The target is a nucleoid-associated protein from Micromonosporaceae: MSGHEYPALDRLEKLINGLHAMGGRLGERIGELAEQAAEGVSDSGFVIVRAKNDGTIVDVLLDPRAMRAASQTLAEEFLQAAQRAQEQAAESSRAAVRALLDPLPGMDGRTEPDVDRYPDVP

The starting binder is a nanobody (VHH): EVKLVESGGGLVQPGGSLRLSCAASGSISGYIFIGWYRQTPGKQRDLVADILSSGRIHYGDSVKGRFTISRDNTKNTVYLQMNSLKPEDTAVYYCYGRLSITTNYWGQGTQVTVSS

A model of the two together, with the target as the first chain:
Amino acid sequence: MSGHEYPALDRLEKLINGLHAMGGRLGERIGELAEQAAEGVSDSGFVIVRAKNDGTIVDVLLDPRAMRAASQTLAEEFLQAAQRAQEQAAESSRAAVRALLDPLPGMDGRTEPDVDRYPDVP
Amino acid sequence: EVKLVESGGGLVQPGGSLRLSCAASGSISGYIFIGWYRQTPGKQRDLVADILSSGRIHYGDSVKGRFTISRDNTKNTVYLQMNSLKPEDTAVYYCYGRLSITTNYWGQGTQVTVSS
């Protein structure tokens, strides 16, 4: 019998619920990004490093031919590959964040869990 | 699914030439390196040659100066030109490519026999 006396409050409640749903989807997407990794390769190709988007080095592959290099040369190739892996992971993170913040095509009129378009807010 | 397919093997006399081809089912520009290994019975596979995505090339010591590796990115094919063949070059030749730390592919192999 009651509960609809205040149309402006109904609109505010709907907006709050939409923001909560969008926050949940963003949290899931951010978690997925944190688990992604990228690889960097040294100039010789003998050292390959994998780094997560947070910069953590999680894997290294040394081609057996890497063992023919002097130890300082191998160290330089590892640093090169690691830097390249971290740079690639950072670039992938920036690109993915940009994609998450853009409106998705085809979201008009869709039901849950689609995020409603933001109102024009500065 | 088969990612790399070799062709061009066969029987050849010492001093002769052969050209091997390796056709990839996908783009070869994504491989960190792609190239050729060979194996004789009872021995481990040895590097013959490979090409990095950068275009840098490596050869095994026993084939340097006699073999030439090349690639055609538009045909997704890697070639091994083998000149001045010796009986010691008799082996199964495998195409090999690495996409990432965890992903690599071997072809099925093609037999090369150098014999009088």

Numbering is sequential along each chain, with no antibody scheme applied. The target site spans strand residues Glu39, Val41, Ile48 to Arg50 and Asp59 to Leu61, loop residues Asp43 to Phe46 and Asp63, and the helical Arg65. All structures, and all gains, losses and neutral results, are computed rather than measured.

At the outset, the binder's CDR3 faces the strands: Ile101 lies across them and Arg98 rests on target Leu61. In CDR1, Ile32 meets target Val41 and Ile48. The CDR2 residues Leu52, Arg56 and His58 line the target's Asp43 to Phe46 loop, while binder Asp50 and framework Leu47 contact target Arg65. Each candidate is built on, and compared with, the parent sequence, meaning the best design so far.

## Candidate 1: T102D

The T102D variant scores as beneficial to predicted binding. In the binder's CDR3, Thr102 only grazes target Arg50, whereas Asp102 forms a salt bridge with it. The new carboxylate also sits near the like-charged target Asp59, but the attraction apparently outweighs that repulsion. T102D enters the parent sequence.

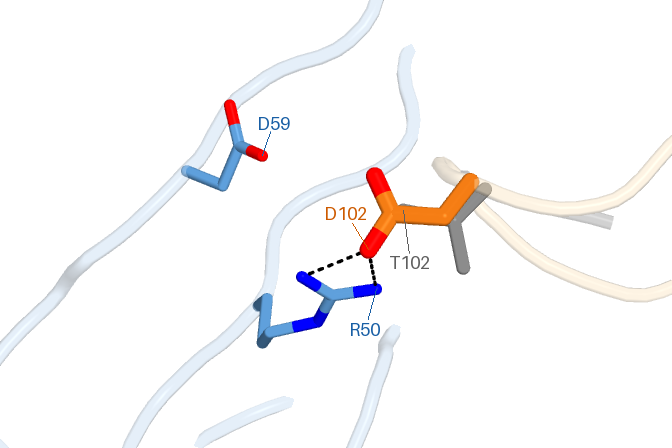
T102D beside target Arg50 and Asp59, with the old side chain in gray, the new one in orange and target residues in blue. The close-ups each come from a single predicted structure, whose polar contacts are dashed; some don't hold up in repeat predictions, and the text doesn't count them.

## Candidate 2: H58L + I101L

In this binder, H58L + I101L sharply reduces predicted binding. His58 in CDR2 lies against target Phe46 and hydrogen-bonds to the Ser44 backbone; Leu58 merely rests on Ser44. In CDR3, Leu101 keeps the backbone hydrogen bond to target Glu39 but loses the side-chain packing of Ile101 against Glu39, Ile48 and Val49. Leucine branches farther from the backbone than isoleucine and may fit this surface less closely. Either mutation could be responsible, and neither is kept.

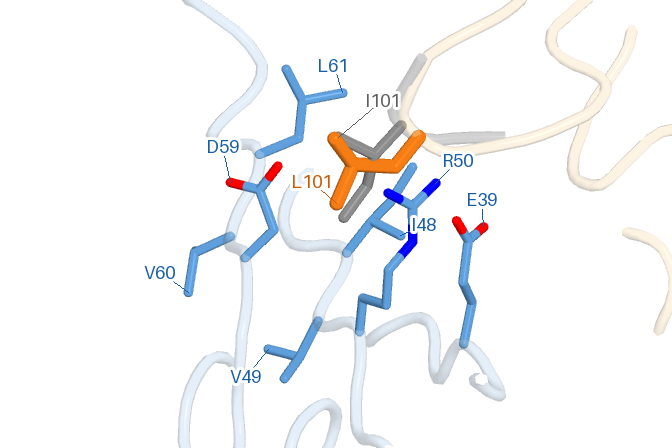
I101L with target Glu39, Ile48 to Arg50 and Asp59 to Leu61.

## Candidate 3: R98K + I101K

R98K + I101K renders the binder far less potent in predicted binding. No reliable bound arrangement emerges, so the lysines' contacts are unknown. In the parent sequence, Arg98 covers target Leu61 and Ile101 covers a largely nonpolar strand surface. A charged amine at position 101, close to target Arg50, is plausibly a poor fit, though the mutations cannot be separated. Both are dropped.

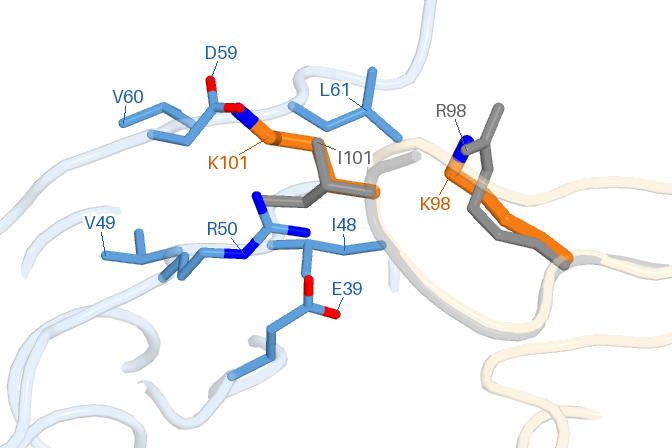
R98K + I101K laid onto the parent's pose, with target Glu39, Ile48 to Arg50 and Asp59 to Leu61.

## Candidate 4: R98G + I101L

For R98G + I101L, the computed verdict is strongly detrimental. Again the binder has no dependable placement on the target. Gly98 lacks a side chain to lay against target Leu61 and may loosen CDR3, while Leu101 reshapes the loop's broadest contact. The parent sequence stands.

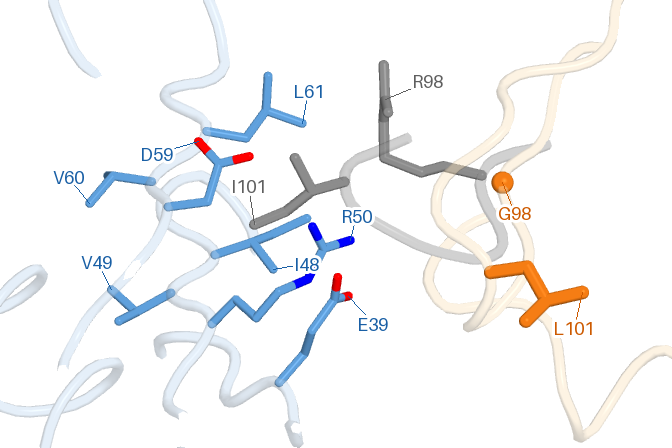
R98G + I101L overlaid on the parent's pose, with target Glu39, Ile48 to Arg50 and Asp59 to Leu61.

## Candidate 5: L52N + T103N

Here L52N + T103N boosts predicted binding. In CDR2, Leu52 rests on target Gly45, whereas Asn52 hydrogen-bonds to the backbone of target Asp43 and Ser44. A small amide is a natural partner for exposed loop backbone. Position 103 in CDR3 has no stable target contact before or after.

Elsewhere, binder Phe33 settles against target Gly45, Phe46 and Arg65, while His58 loses its bond to target Ser44 and Ile101 leaves target Val49. The contacts point toward Asn52, but its effect is not isolated. Both mutations are carried forward.

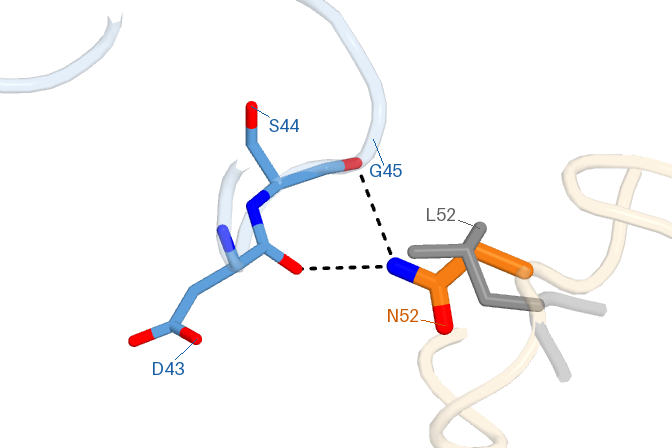
L52N with target Asp43, Ser44 and Gly45.

## Candidate 6: R56Q + H58F

R56Q + H58F makes the binder more potent at binding the target, as modelled. By this stage Arg56 in CDR2 only brushes target Asp43 and Ser44, and Gln56 brushes Ser44 alone. Phe58 lies against target Phe46, as His58 does, and the binder shifts position. A less polar ring may suit that aromatic neighbor better, although the contacts change little and the credit cannot be divided. Both mutations join the parent sequence.

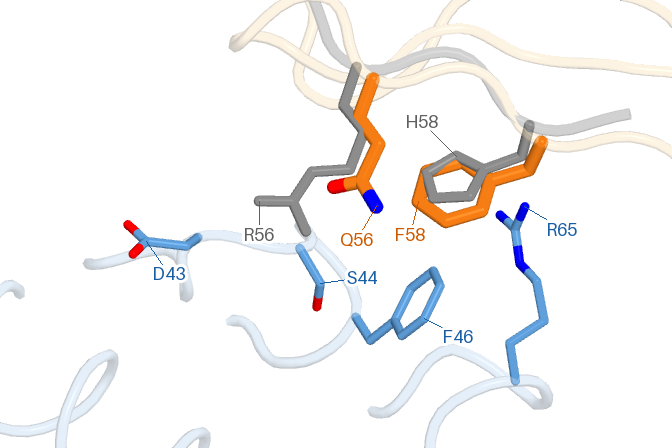
R56Q + H58F with target Asp43, Ser44, Phe46 and Arg65.

## Candidate 7: F58I + I101H

The F58I + I101H variant scores as strongly detrimental to predicted binding. Binder Ile58 still touches target Phe46, though without a ring. His101 retains the backbone bond to target Glu39 and adds a hydrogen bond to Asp59, but gives up packing against Glu39, Ile48 and Val60. The binder moves, and its Asp102 is no longer close to target Asp59. These apparent polar gains seem unable to offset the poorer nonpolar fit at one or both positions. Neither mutation is kept.

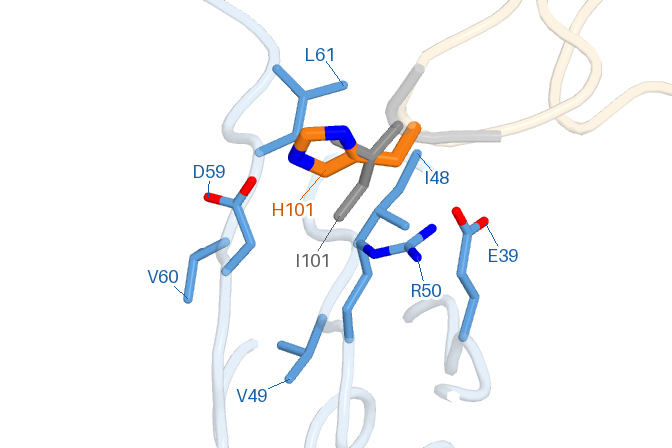
I101H with target Glu39, Ile48 to Arg50 and Asp59 to Leu61.

## Candidate 8: S54N

In this binder, S54N leaves predicted binding essentially unaltered. Ser54 in CDR2 just reaches target Asp43, and the longer Asn54 hydrogen-bonds to its backbone as the binder repositions. Such a bond may simply replace one to water, for little net gain. Ser54 stays.

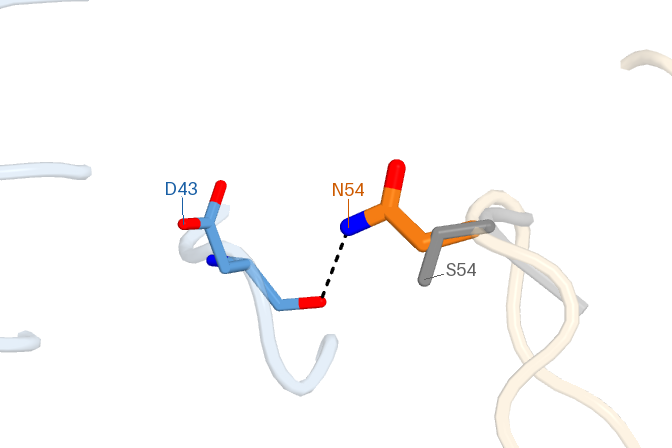
S54N beside target Asp43.

## Candidate 9: F33L + S54N

F33L + S54N renders the binder neither more nor less potent in predicted binding. In CDR1, Leu33 keeps the contact of Phe33 with target Phe46 but loses Gly45 and Arg65. Binder Asn54 again bonds to the target Asp43 backbone, and in the shifted complex binder Asn52 leans on target Ser44. The parent sequence is retained.

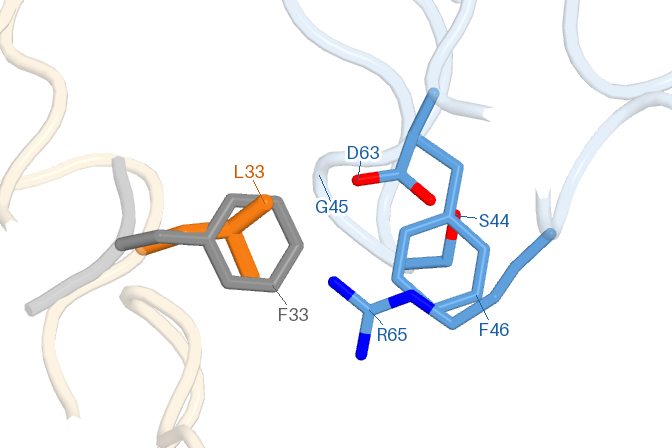
F33L with target Ser44 to Phe46, Asp63 and Arg65.

## Candidate 10: F33L

For F33L alone, the computed verdict is inconsequential. Binder Leu33 again touches only target Phe46, and binder Asn52 gains packing against target Ser44. With the mutation isolated, the ring's reach to target Gly45 and Arg65 looks dispensable, and a sizeable aliphatic side chain appears sufficient. With no gain, Phe33 remains.

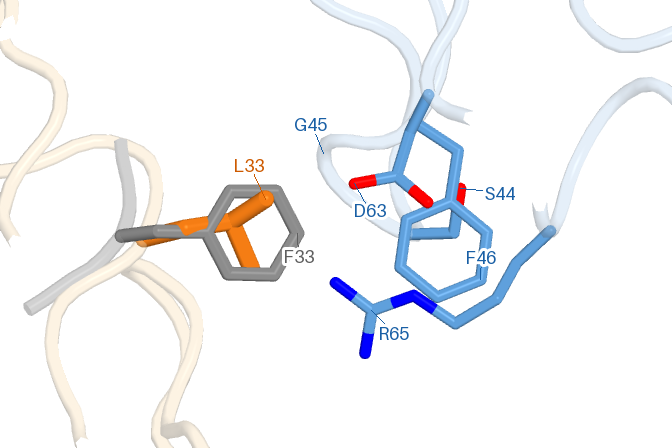
F33L among target Ser44, Gly45, Phe46, Asp63 and Arg65.

## Candidate 11: S53G

S53G does not appreciably alter predicted binding in this binder. Neither Ser53 nor Gly53 in CDR2 holds a contact with the target. The binder's placement changes, but the loop seems to tolerate the added flexibility. The mutation is not adopted.

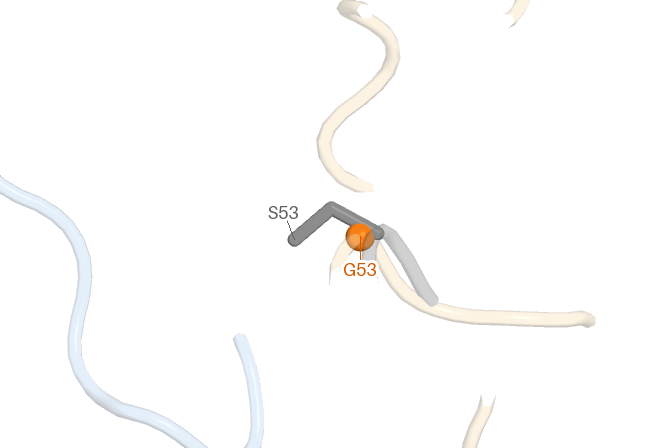
S53G, with no target residue near enough to draw.

## Candidate 12: N52E + R98M

N52E + R98M leaves the binder far less potent in predicted binding. The complex cannot be modelled with confidence. In the parent sequence, Asn52 bonds to the target Ser44 backbone; glutamate is longer, cannot donate a side-chain hydrogen bond, and would bring negative charge near target Asp43. Met98 could in principle cover target Leu61, but lacks the charge and flat guanidinium group of arginine. Either change may be at fault, and both are dropped.

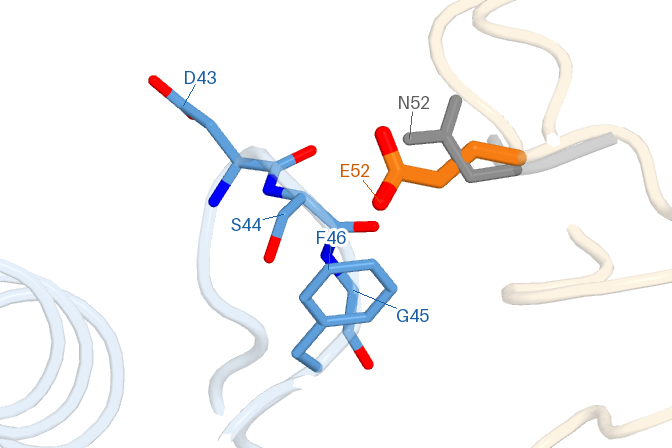
N52E placed on the parent's pose, with target Asp43 to Phe46.

## Candidate 13: F33L + N104E

The F33L + N104E variant scores as inconsequential for predicted binding. Binder Leu33 again keeps only target Phe46, and binder Asn52 meets target Ser44 as the complex adjusts. Position 104 in CDR3 has no lasting target contact as either asparagine or glutamate, so the added charge presumably finds no partner. The parent sequence holds.

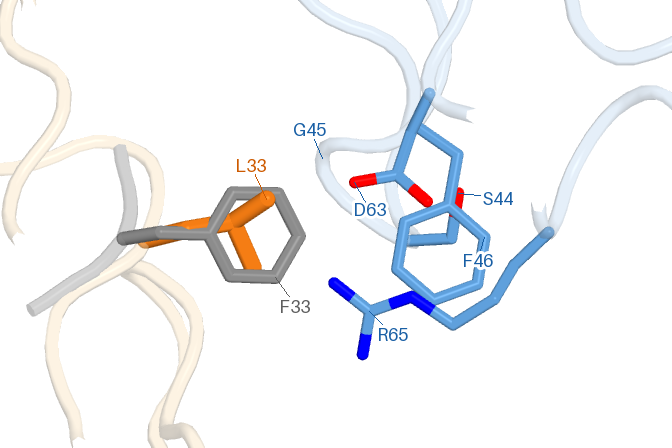
F33L near target Ser44 to Phe46, Asp63 and Arg65.

## Candidate 14: I57L

In this binder, I57L has no clear effect on predicted binding. Position 57 in CDR2 stays off the target with either side chain, which probably explains the tolerance. The binder shifts and its Asn52 picks up packing against target Ser44, without evident benefit. Ile57 is retained.

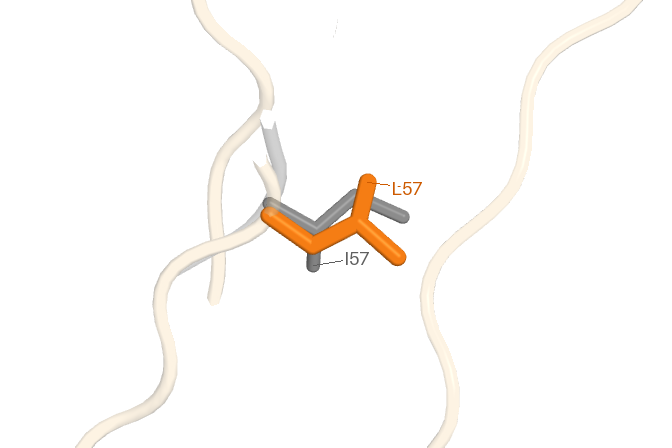
I57L, with no target residue close enough to show.

## Candidate 15: D50N

D50N renders the binder less potent in predicted binding. Asp50 in CDR2 forms a salt bridge with target Arg65; Asn50 makes only a hydrogen bond to it, and the binder moves. Since the two side chains are nearly the same size, this single mutation suggests that the negative charge itself matters. Asp50 stays.

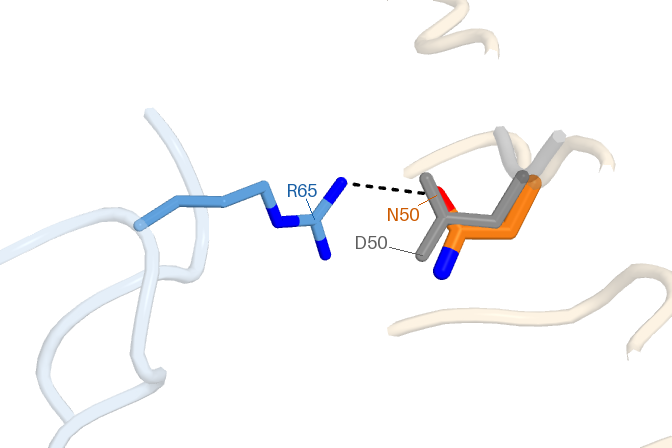
D50N facing target Arg65.

## Candidate 16: F33L + Q56K

For F33L + Q56K, the computed verdict is neutral. Binder Gln56 scarcely touches target Ser44, and Lys56 has no persistent contact, even with the acidic target Asp43. Binder Leu33 holds only target Phe46, while the binder shifts and Asn52 rests on target Ser44. Position 56 appears peripheral here, and neither mutation is adopted.

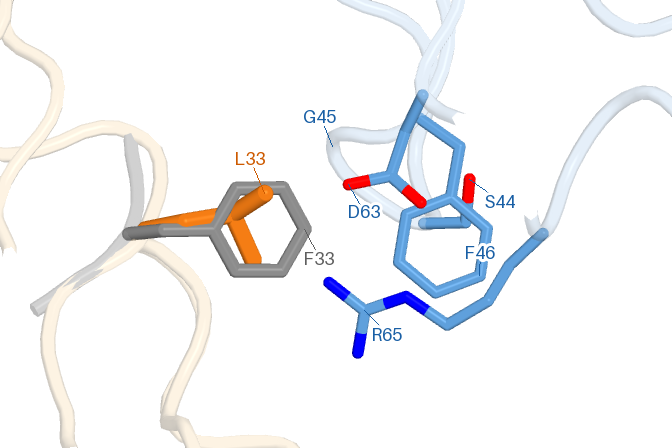
F33L alongside target Ser44 to Phe46, Asp63 and Arg65.

## Candidate 17: F33L + S53G

In this binder, F33L + S53G leaves predicted binding about where it is. Binder Leu33 keeps target Phe46 but not Gly45 or Arg65, and Gly53 remains out of contact. The repositioning and the packing of binder Asn52 on target Ser44 recur. These individually neutral mutations are also neutral together, and the parent sequence is unchanged.

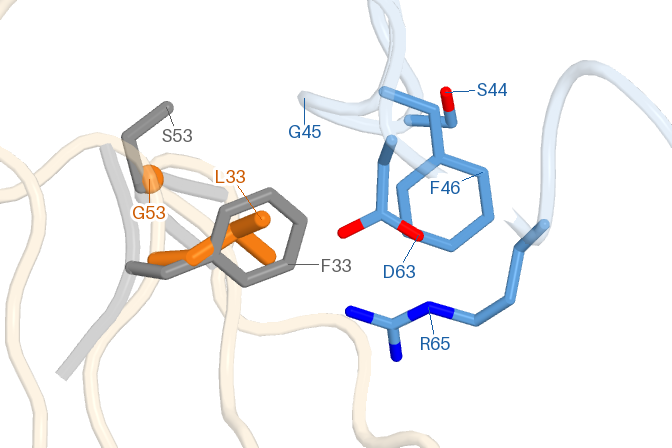
F33L + S53G with target Ser44 to Phe46, Asp63 and Arg65.

## Candidate 18: G30S + F33L

G30S + F33L makes the binder no more or less potent, as modelled. Position 30 in CDR1 does not engage the target as glycine or serine, so the new hydroxyl probably has little to do. Binder Leu33 again touches only target Phe46, with a change in placement and binder Asn52 against target Ser44. Neither mutation is carried forward.

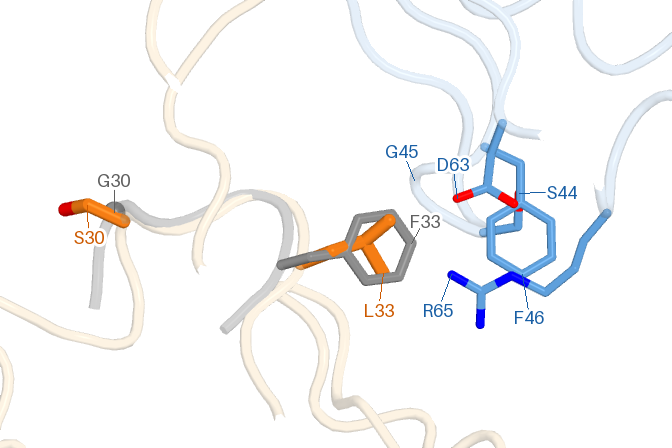
G30S + F33L with target Ser44 to Phe46, Asp63 and Arg65.

## Candidate 19: F33V + I101L

The F33V + I101L variant scores as detrimental to predicted binding. Binder Val33 has no stable target contact, apparently being too short to reach Phe46 as leucine does. Leu101 preserves most contacts of Ile101, including the backbone bond to target Glu39, but no longer packs against that residue. The binder shifts, with Asn52 meeting target Ser44 and Ser54 bonding to the target Asp43 backbone. These additions do not compensate, and the loss could stem from either mutation. Both are dropped.

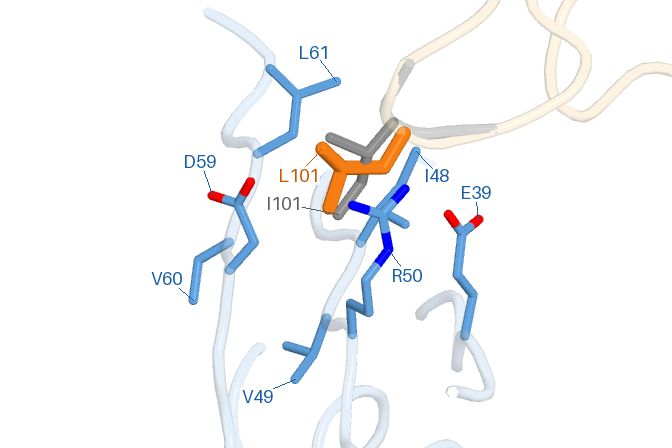
I101L against target Glu39, Ile48 to Arg50 and Asp59 to Leu61.

## The best design and the target's preferences

The best design is candidate 6, carrying L52N + R56Q + H58F + T102D + T103N. Its interface is modelled with confidence, and its predicted binding is far better than that of the starting nanobody.

The final sequence is: EVKLVESGGGLVQPGGSLRLSCAASGSISGYIFIGWYRQTPGKQRDLVADINSSGQIFYGDSVKGRFTISRDNTKNTVYLQMNSLKPEDTAVYYCYGRLSIDNNYWGQGTQVTVSS

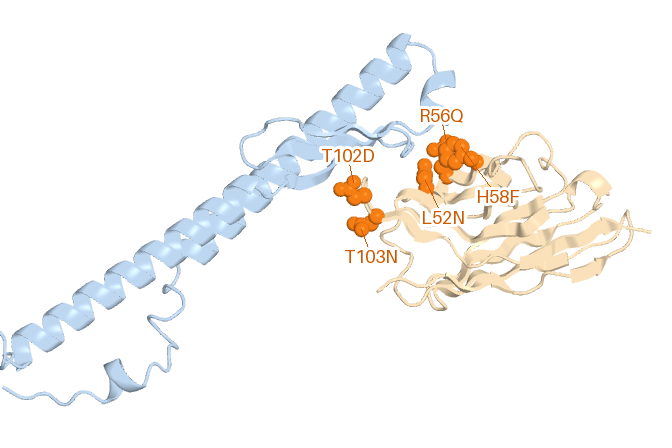
The whole final complex, with the target in pale blue, the binder in pale orange and side chains that differ from the start as orange spheres.

The predictions favor a nonpolar center on the target's strands. Binder Ile101 spans target Glu39, Ile48, Arg50 and Asp59 to Leu61 and makes a backbone bond to Glu39, with binder Arg98 on target Leu61 and Ile32 on target Val41 and Ile48. Every candidate replacing Ile101 or Arg98 fares worse, though always with a second mutation present.

They also favor an acidic partner for each target arginine: binder Asp50 for Arg65 and binder Asp102 for Arg50. Single mutations support both pairings.

Along the target loop, the preferred binder has a neutral amide at position 52 to bond to the Ser44 backbone, and hydrophobic side chains around Phe46. Phenylalanine or leucine serves at binder position 33, and paired mutations suggest an aromatic ring at 58. Binder positions 30, 53, 54, 56, 57 and 104 tolerate the substitutions tried.

The predictions argue against neutralizing Asp50 and, less conclusively, against replacing Ile101 or Arg98, placing glutamate at 52, shrinking 33 to valine or removing the ring at 58. Extra hydrogen bonds to the target Asp43 backbone from position 54 bring no expected gain.